Researcher: What is the target, and where does the binder sit?

Modeller: It is an MJ1316 RNA cyclic group end recognition domain-containing protein from the TACK group, possibly just one domain of it. The site consists of strands and neighbouring loops. All structures and effects here come from structure prediction, not measurement.

Researcher: The target sequence is: MRKGKVRAILESMIWDARNRREDYRIIFRDRGMPNDVSEVRGDEIEVRSDRIVLRDGREIPHHRIIAIWRGNELLYIVHER

The starting 69-residue minibinder is: NKEVENMIEVLRLILSDEEYERAKRYAKRLGMSFEEYVQEVLEEAKRRGYEKSPVGVAAIIDEYSERLQ

The predicted pose of the binder on its target:
Amino acid sequence: MRKGKVRAILESMIWDARNRREDYRIIFRDRGMPNDVSEVRGDEIEVRSDRIVLRDGREIPHHRIIAIWRGNELLYIVHER
Amino acid sequence: NKEVENMIEVLRLILSDEEYERAKRYAKRLGMSFEEYVQEVLEEAKRRGYEKSPVGVAAIIDEYSERLQ
Repeated sequence: MRKGKVRAILESMIWDARNRREDYRIIFRDRGMPNDVSEVRGDEIEVRSDRIVLRDGREIPHHRIIAIWRGNELLYIVHER
Repeated sequence: NKEVENMIEVLRLILSDEEYERAKRYAKRLGMSFEEYVQEVLEEAKRRGYEKSPVGVAAIIDEYSERLQ
């Protein structure tokens, strides 16, 4: 079974020393926030196999992640809304 | 230019259809293409400390669109 694209990107952030975690922006659906989205930096999360863990303890499944940036580069975007 | 194109793709995702169309109307009233408008908002976001923050950019767009009321 192949890894999902989100999981692969987040694992690259963790394991490839050339990637700076603070350059990553992860955007996810967050009901109740402005536009029902929130963002976090790559250095503000823990990465698990099927979810990320935020500093406040919330766990966000990978399928709630809608976009990932690294610097000016868009690494992932969900294509449906 | 690539940064602007990528930002627009994310904005289409996070803004509602109505918010997105309102932002396009706002840019048109300013005599700008939507790409030019997003570039200006990106520069404003950087001044506010929202560098590379699509959520911050969307917030500024929403703020500006409300000024037409």

Were the binder to carry I14Q and L15D, how would it fare?

Modeller: Likely far worse than the start. Binder I14, in helix 1, rests against target V37, while L15, in the following loop, only grazes target N35. The mutant has no reliable pose. Losing hydrophobic side chains may be the cause, but neither mutation can be singled out.

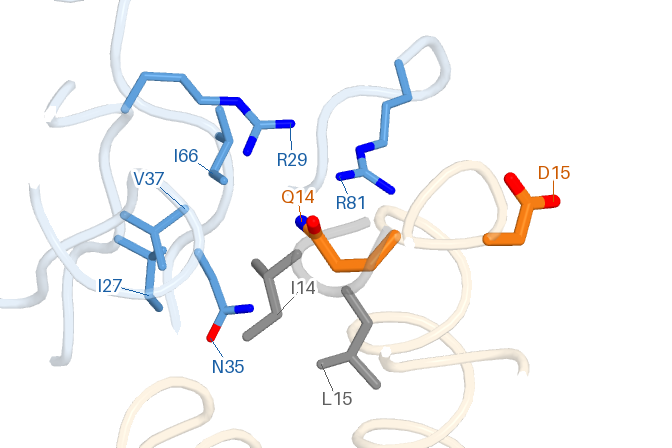
I14Q and L15D overlaid on the earlier pose near target N35 and V37, with old side chains gray, new ones orange and target residues blue. In every panel, a dashed line is a polar contact in that particular model; the text goes by what most predictions agree on, which may be fewer bonds.

Researcher: Would K52R help or hurt?

Modeller: Neither, really, in the prediction. The binder's loop lysine touches target G71 and hydrogen-bonds to N72. Arginine keeps the first contact and trades the second for a salt bridge with target D23 and a backbone hydrogen bond to R25, apparently an even exchange.

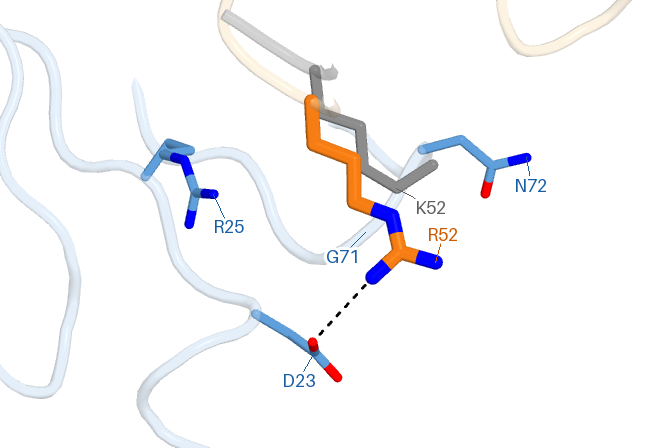
K52R beside target D23, R25, G71 and N72.

Researcher: Predict the consequence of E3V with L13R for target engagement.

Modeller: Probably far stronger engagement, and this mutant becomes the running best. Both positions lie in helix 1, and position 3 touches target N72 either way. Leucine 13 lies against target I66, I77 and V78; arginine keeps the latter two and adds backbone hydrogen bonds with target R29 and V78. Its long stem and polar tip may suit this strand-to-loop boundary, though its effect is not isolated. Elsewhere, binder V10 gains target A67, binder K52 gains target D23 and R25, and binder E9 leaves target I77.

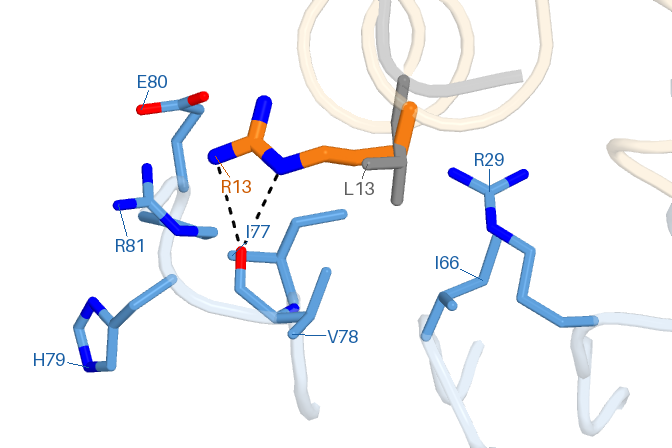
L13R among target R29, I66, I77 and V78.

Researcher: Does R13H with I14Y sacrifice binding strength?

Modeller: Yes, predicted strength falls sharply, and the binder cannot be placed with confidence. Histidine may be too short for arginine's hydrogen bonds, and tyrosine too bulky where isoleucine meets target I27, N35 and V37.

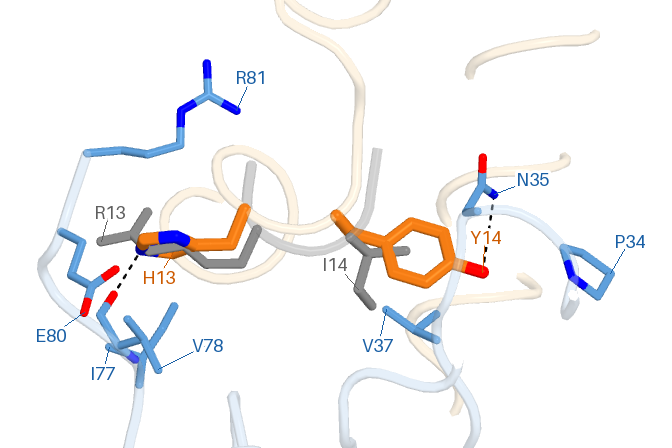
R13H and I14Y near target N35, V37, I77 and V78.

Researcher: How would E19P fare against the running best?

Modeller: Likely on par, so it is not kept. This helix 2 glutamate hydrogen-bonds to target N35, whereas proline makes no lasting contact. That bond seems dispensable.

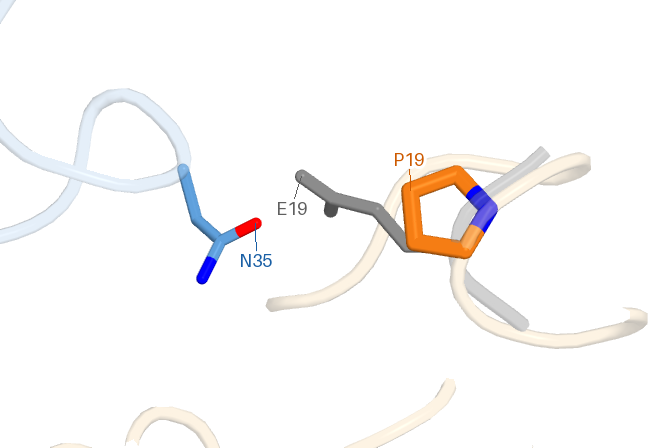
E19P near target N35.

Researcher: Would M7E with V10S help or hurt?

Modeller: Hurt badly, the prediction says, leaving no dependable pose. Both original helix 1 residues lean on target W69, and binder V10 also meets target A67 and L74. Charged and polar replacements presumably cover this hydrophobic patch poorly, though their separate effects are unknown.

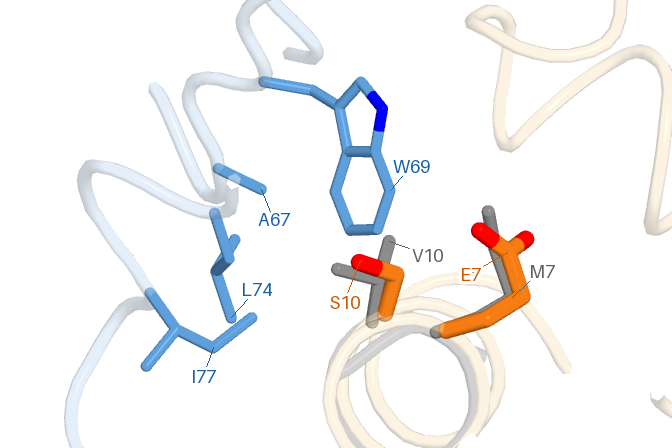
M7E and V10S overlaid on the earlier pose near target A67, W69 and L74.

Researcher: What does S53D do to engagement?

Modeller: It probably becomes far weaker, with no clear placement of the binder. This loop serine hydrogen-bonds to target E39, and aspartate would bring a negative charge to that acid, plausibly repelling it.

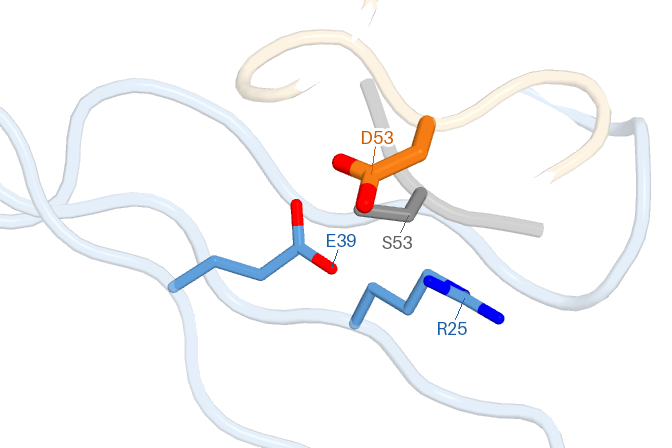
S53D beside target R25 and E39.

Researcher: Does I14R cost binding strength?

Modeller: Yes, a large loss is predicted, and the pose becomes uncertain. Isoleucine's contacts include the hydrophobic target residues I27 and V37, which probably accommodate a long, charged side chain poorly.

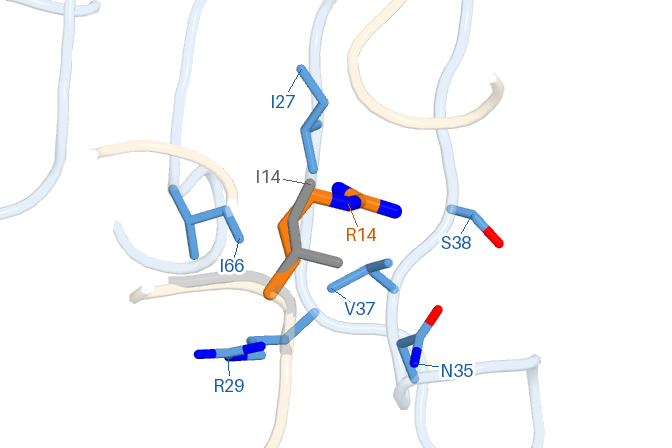
I14R overlaid on the earlier pose near target I27, N35 and V37.

Researcher: Were the binder to carry S53K, how would it compare?

Modeller: Likely far worse. Lysine touches target E39 but lacks serine's hydrogen bond. Binder R13 gains target I66, while contacts with target A67, D23 and R25 are lost. Opposite charge seems no substitute for a small hydroxyl group here.

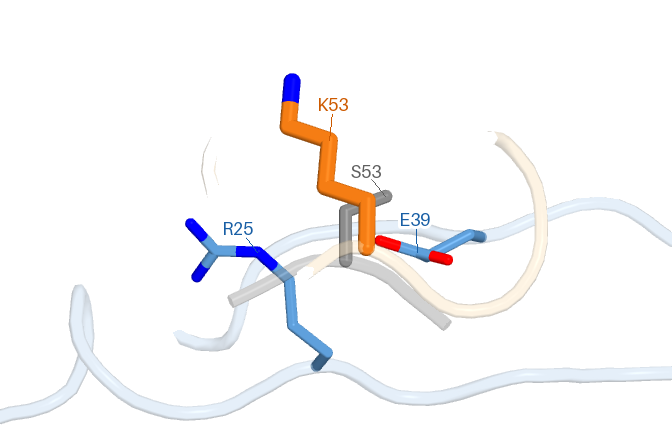
S53K beside target R25 and E39.

Researcher: Would N6Y help or hurt the interaction?

Modeller: It is expected to hurt. In helix 1, tyrosine retains asparagine's contacts with target W69 and L74 and adds E73, so the contacts do not explain the decline.

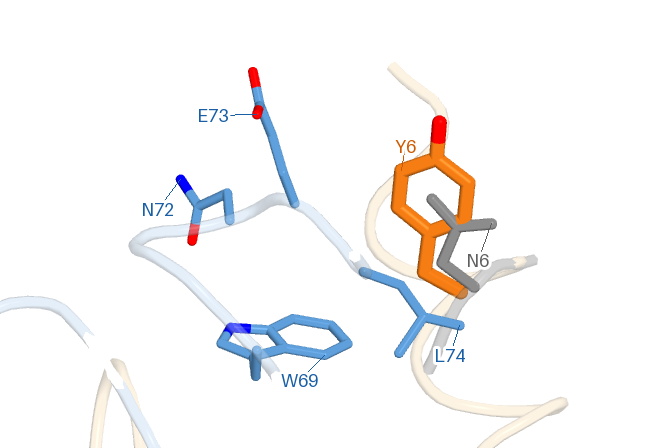
N6Y near target W69, E73 and L74.

Researcher: Predict the consequence of I14E with L15K.

Modeller: Probably much weaker engagement, with no trustworthy pose. Position 14 would put a charge against target I27 and V37, a plausible cause. Binder L15 only skims target N35, but its replacement could contribute too.

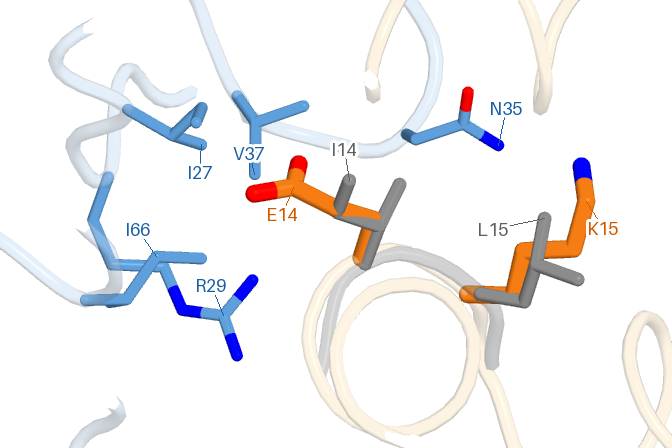
I14E and L15K overlaid on the earlier pose near target I27, N35 and V37.

Researcher: Does N6I with P54F sacrifice strength?

Modeller: Yes, a great deal, as modelled. Position 6 still meets target W69 and L74. At position 54, in helix 4, phenylalanine keeps proline's contacts with target I27 and W69, loses R25 and adds a backbone hydrogen bond to target E39. Meanwhile, binder M7 and V10 both leave target W69. The large ring may displace helix 1, but either mutation could be responsible.

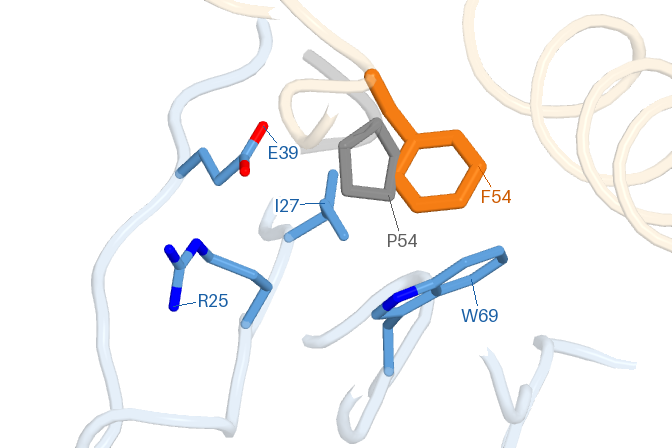
P54F among target R25, I27, E39 and W69.

Researcher: How would the binder fare with P54S?

Modeller: Likely far better, and it joins E3V and L13R in the running best. Serine stays against target I27, gives up R25, and hydrogen-bonds to target W69. It also makes a backbone hydrogen bond to target E39, plausibly through the amide hydrogen that proline lacks. Phenylalanine makes that bond too, so serine's small size and hydroxyl may matter. Binder R13 gains target I66, binder V55 exchanges target I27 for S38, and binder K52 releases target D23 and R25.

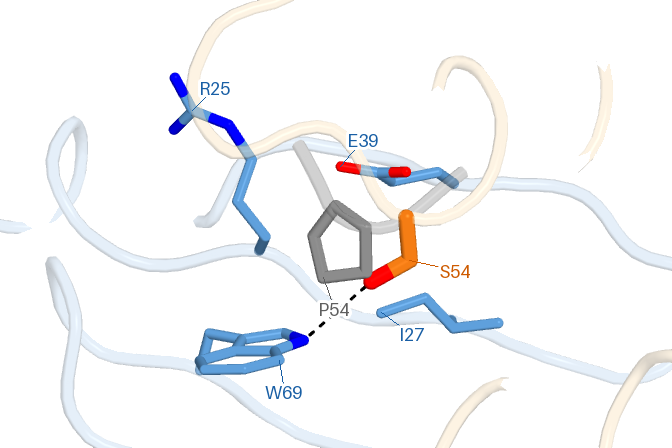
P54S among target R25, I27, E39 and W69.

Researcher: Would E40R help or hurt?

Modeller: Neither, by prediction, and it is not carried forward. Neither side chain at this helix 3 position consistently reaches the target, which may be why reversing the charge is tolerated.

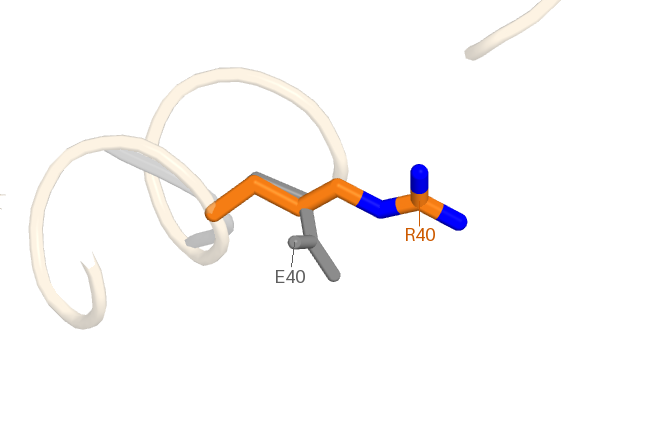
E40R, with no target residue close enough to draw.

Researcher: What follows for engagement from D62Y?

Modeller: It probably weakens. The helix 4 aspartate hydrogen-bonds to target N35, while tyrosine finds no stable partner. Binder E19 also loses its bond to that asparagine, suggesting that a bulky ring fits poorly beside this target loop.

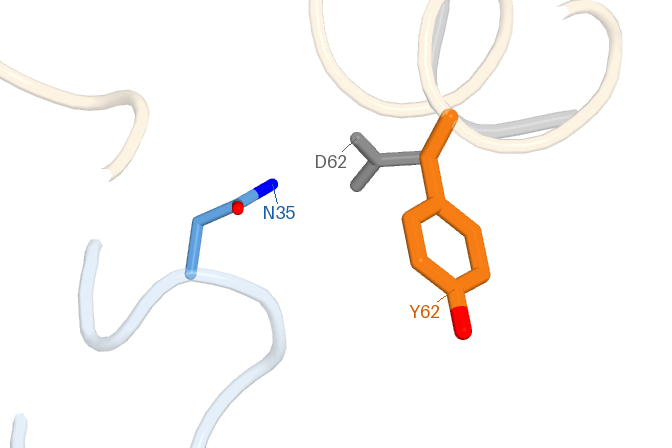
D62Y near target N35.

Researcher: Does I14Y alone sacrifice strength?

Modeller: Yes, the predicted loss is large, and no convincing pose remains. Isoleucine sits against target V37, where an aromatic ring may not fit. Here tyrosine does harm even without R13H.

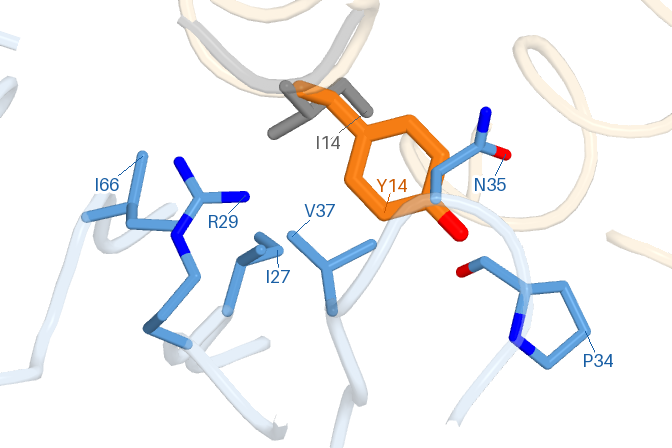
I14Y overlaid on the earlier pose near target I27, N35 and V37.

Researcher: Were the binder to carry N6I alone, how would it fare?

Modeller: Likely far worse than the running best. Isoleucine meets target W69 and L74 as asparagine does, and binder V10 loses target I77. That small change hardly explains so large a drop.

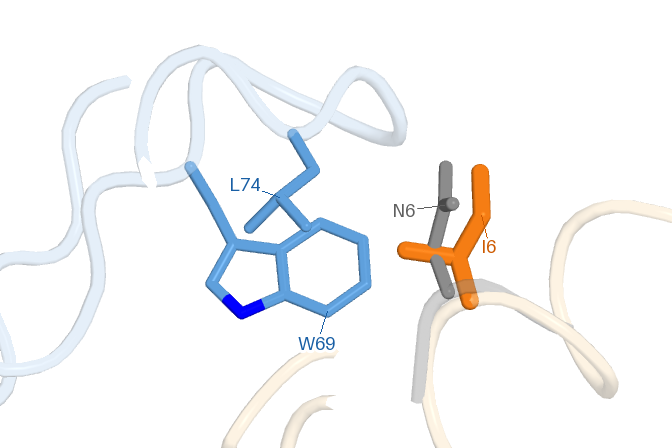
N6I beside target W69 and L74.

Researcher: Would L42M with D62N help or hurt?

Modeller: Neither is expected, so the running best stands. Position 42, in helix 3, has no regular target contact before or after. Asparagine 62 preserves the hydrogen bond to target N35, suggesting that the bond matters more than the charge. Binder E9 also comes near the like-charged target E80.

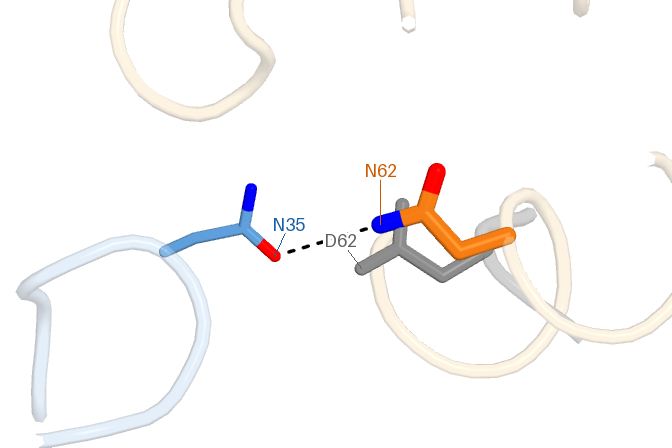
D62N near target N35.

Researcher: Which design is best overall?

Modeller: The one carrying E3V, L13R and P54S, predicted to be far better than the start, with a confidently modelled interface: NKVVENMIEVLRRILSDEEYERAKRYAKRLGMSFEEYVQEVLEEAKRRGYEKSSVGVAAIIDEYSERLQ

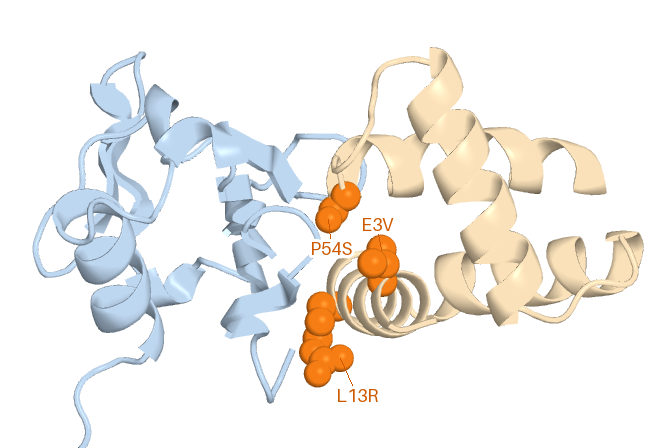
The final complex, with the target pale blue, the binder pale orange and the side chains changed by E3V, L13R and P54S as orange spheres.

Researcher: What does this target want from a binder?

Modeller: The predictions favor hydrophobic binder M7 and V10 over the patch around target W69, and isoleucine at 14 against target V37. They favor binder R13, introduced together with V3, for packing and hydrogen bonding around target V78. Serines at binder 53 and 54 suit target E39, a short hydrogen-bonding side chain at 62 suits target N35, and position 6 does best as asparagine.

On the binder, they argue against charged or aromatic residues at 14, making 7 and 10 polar together, either charge at 53, tyrosine or isoleucine at 6, and tyrosine at 62.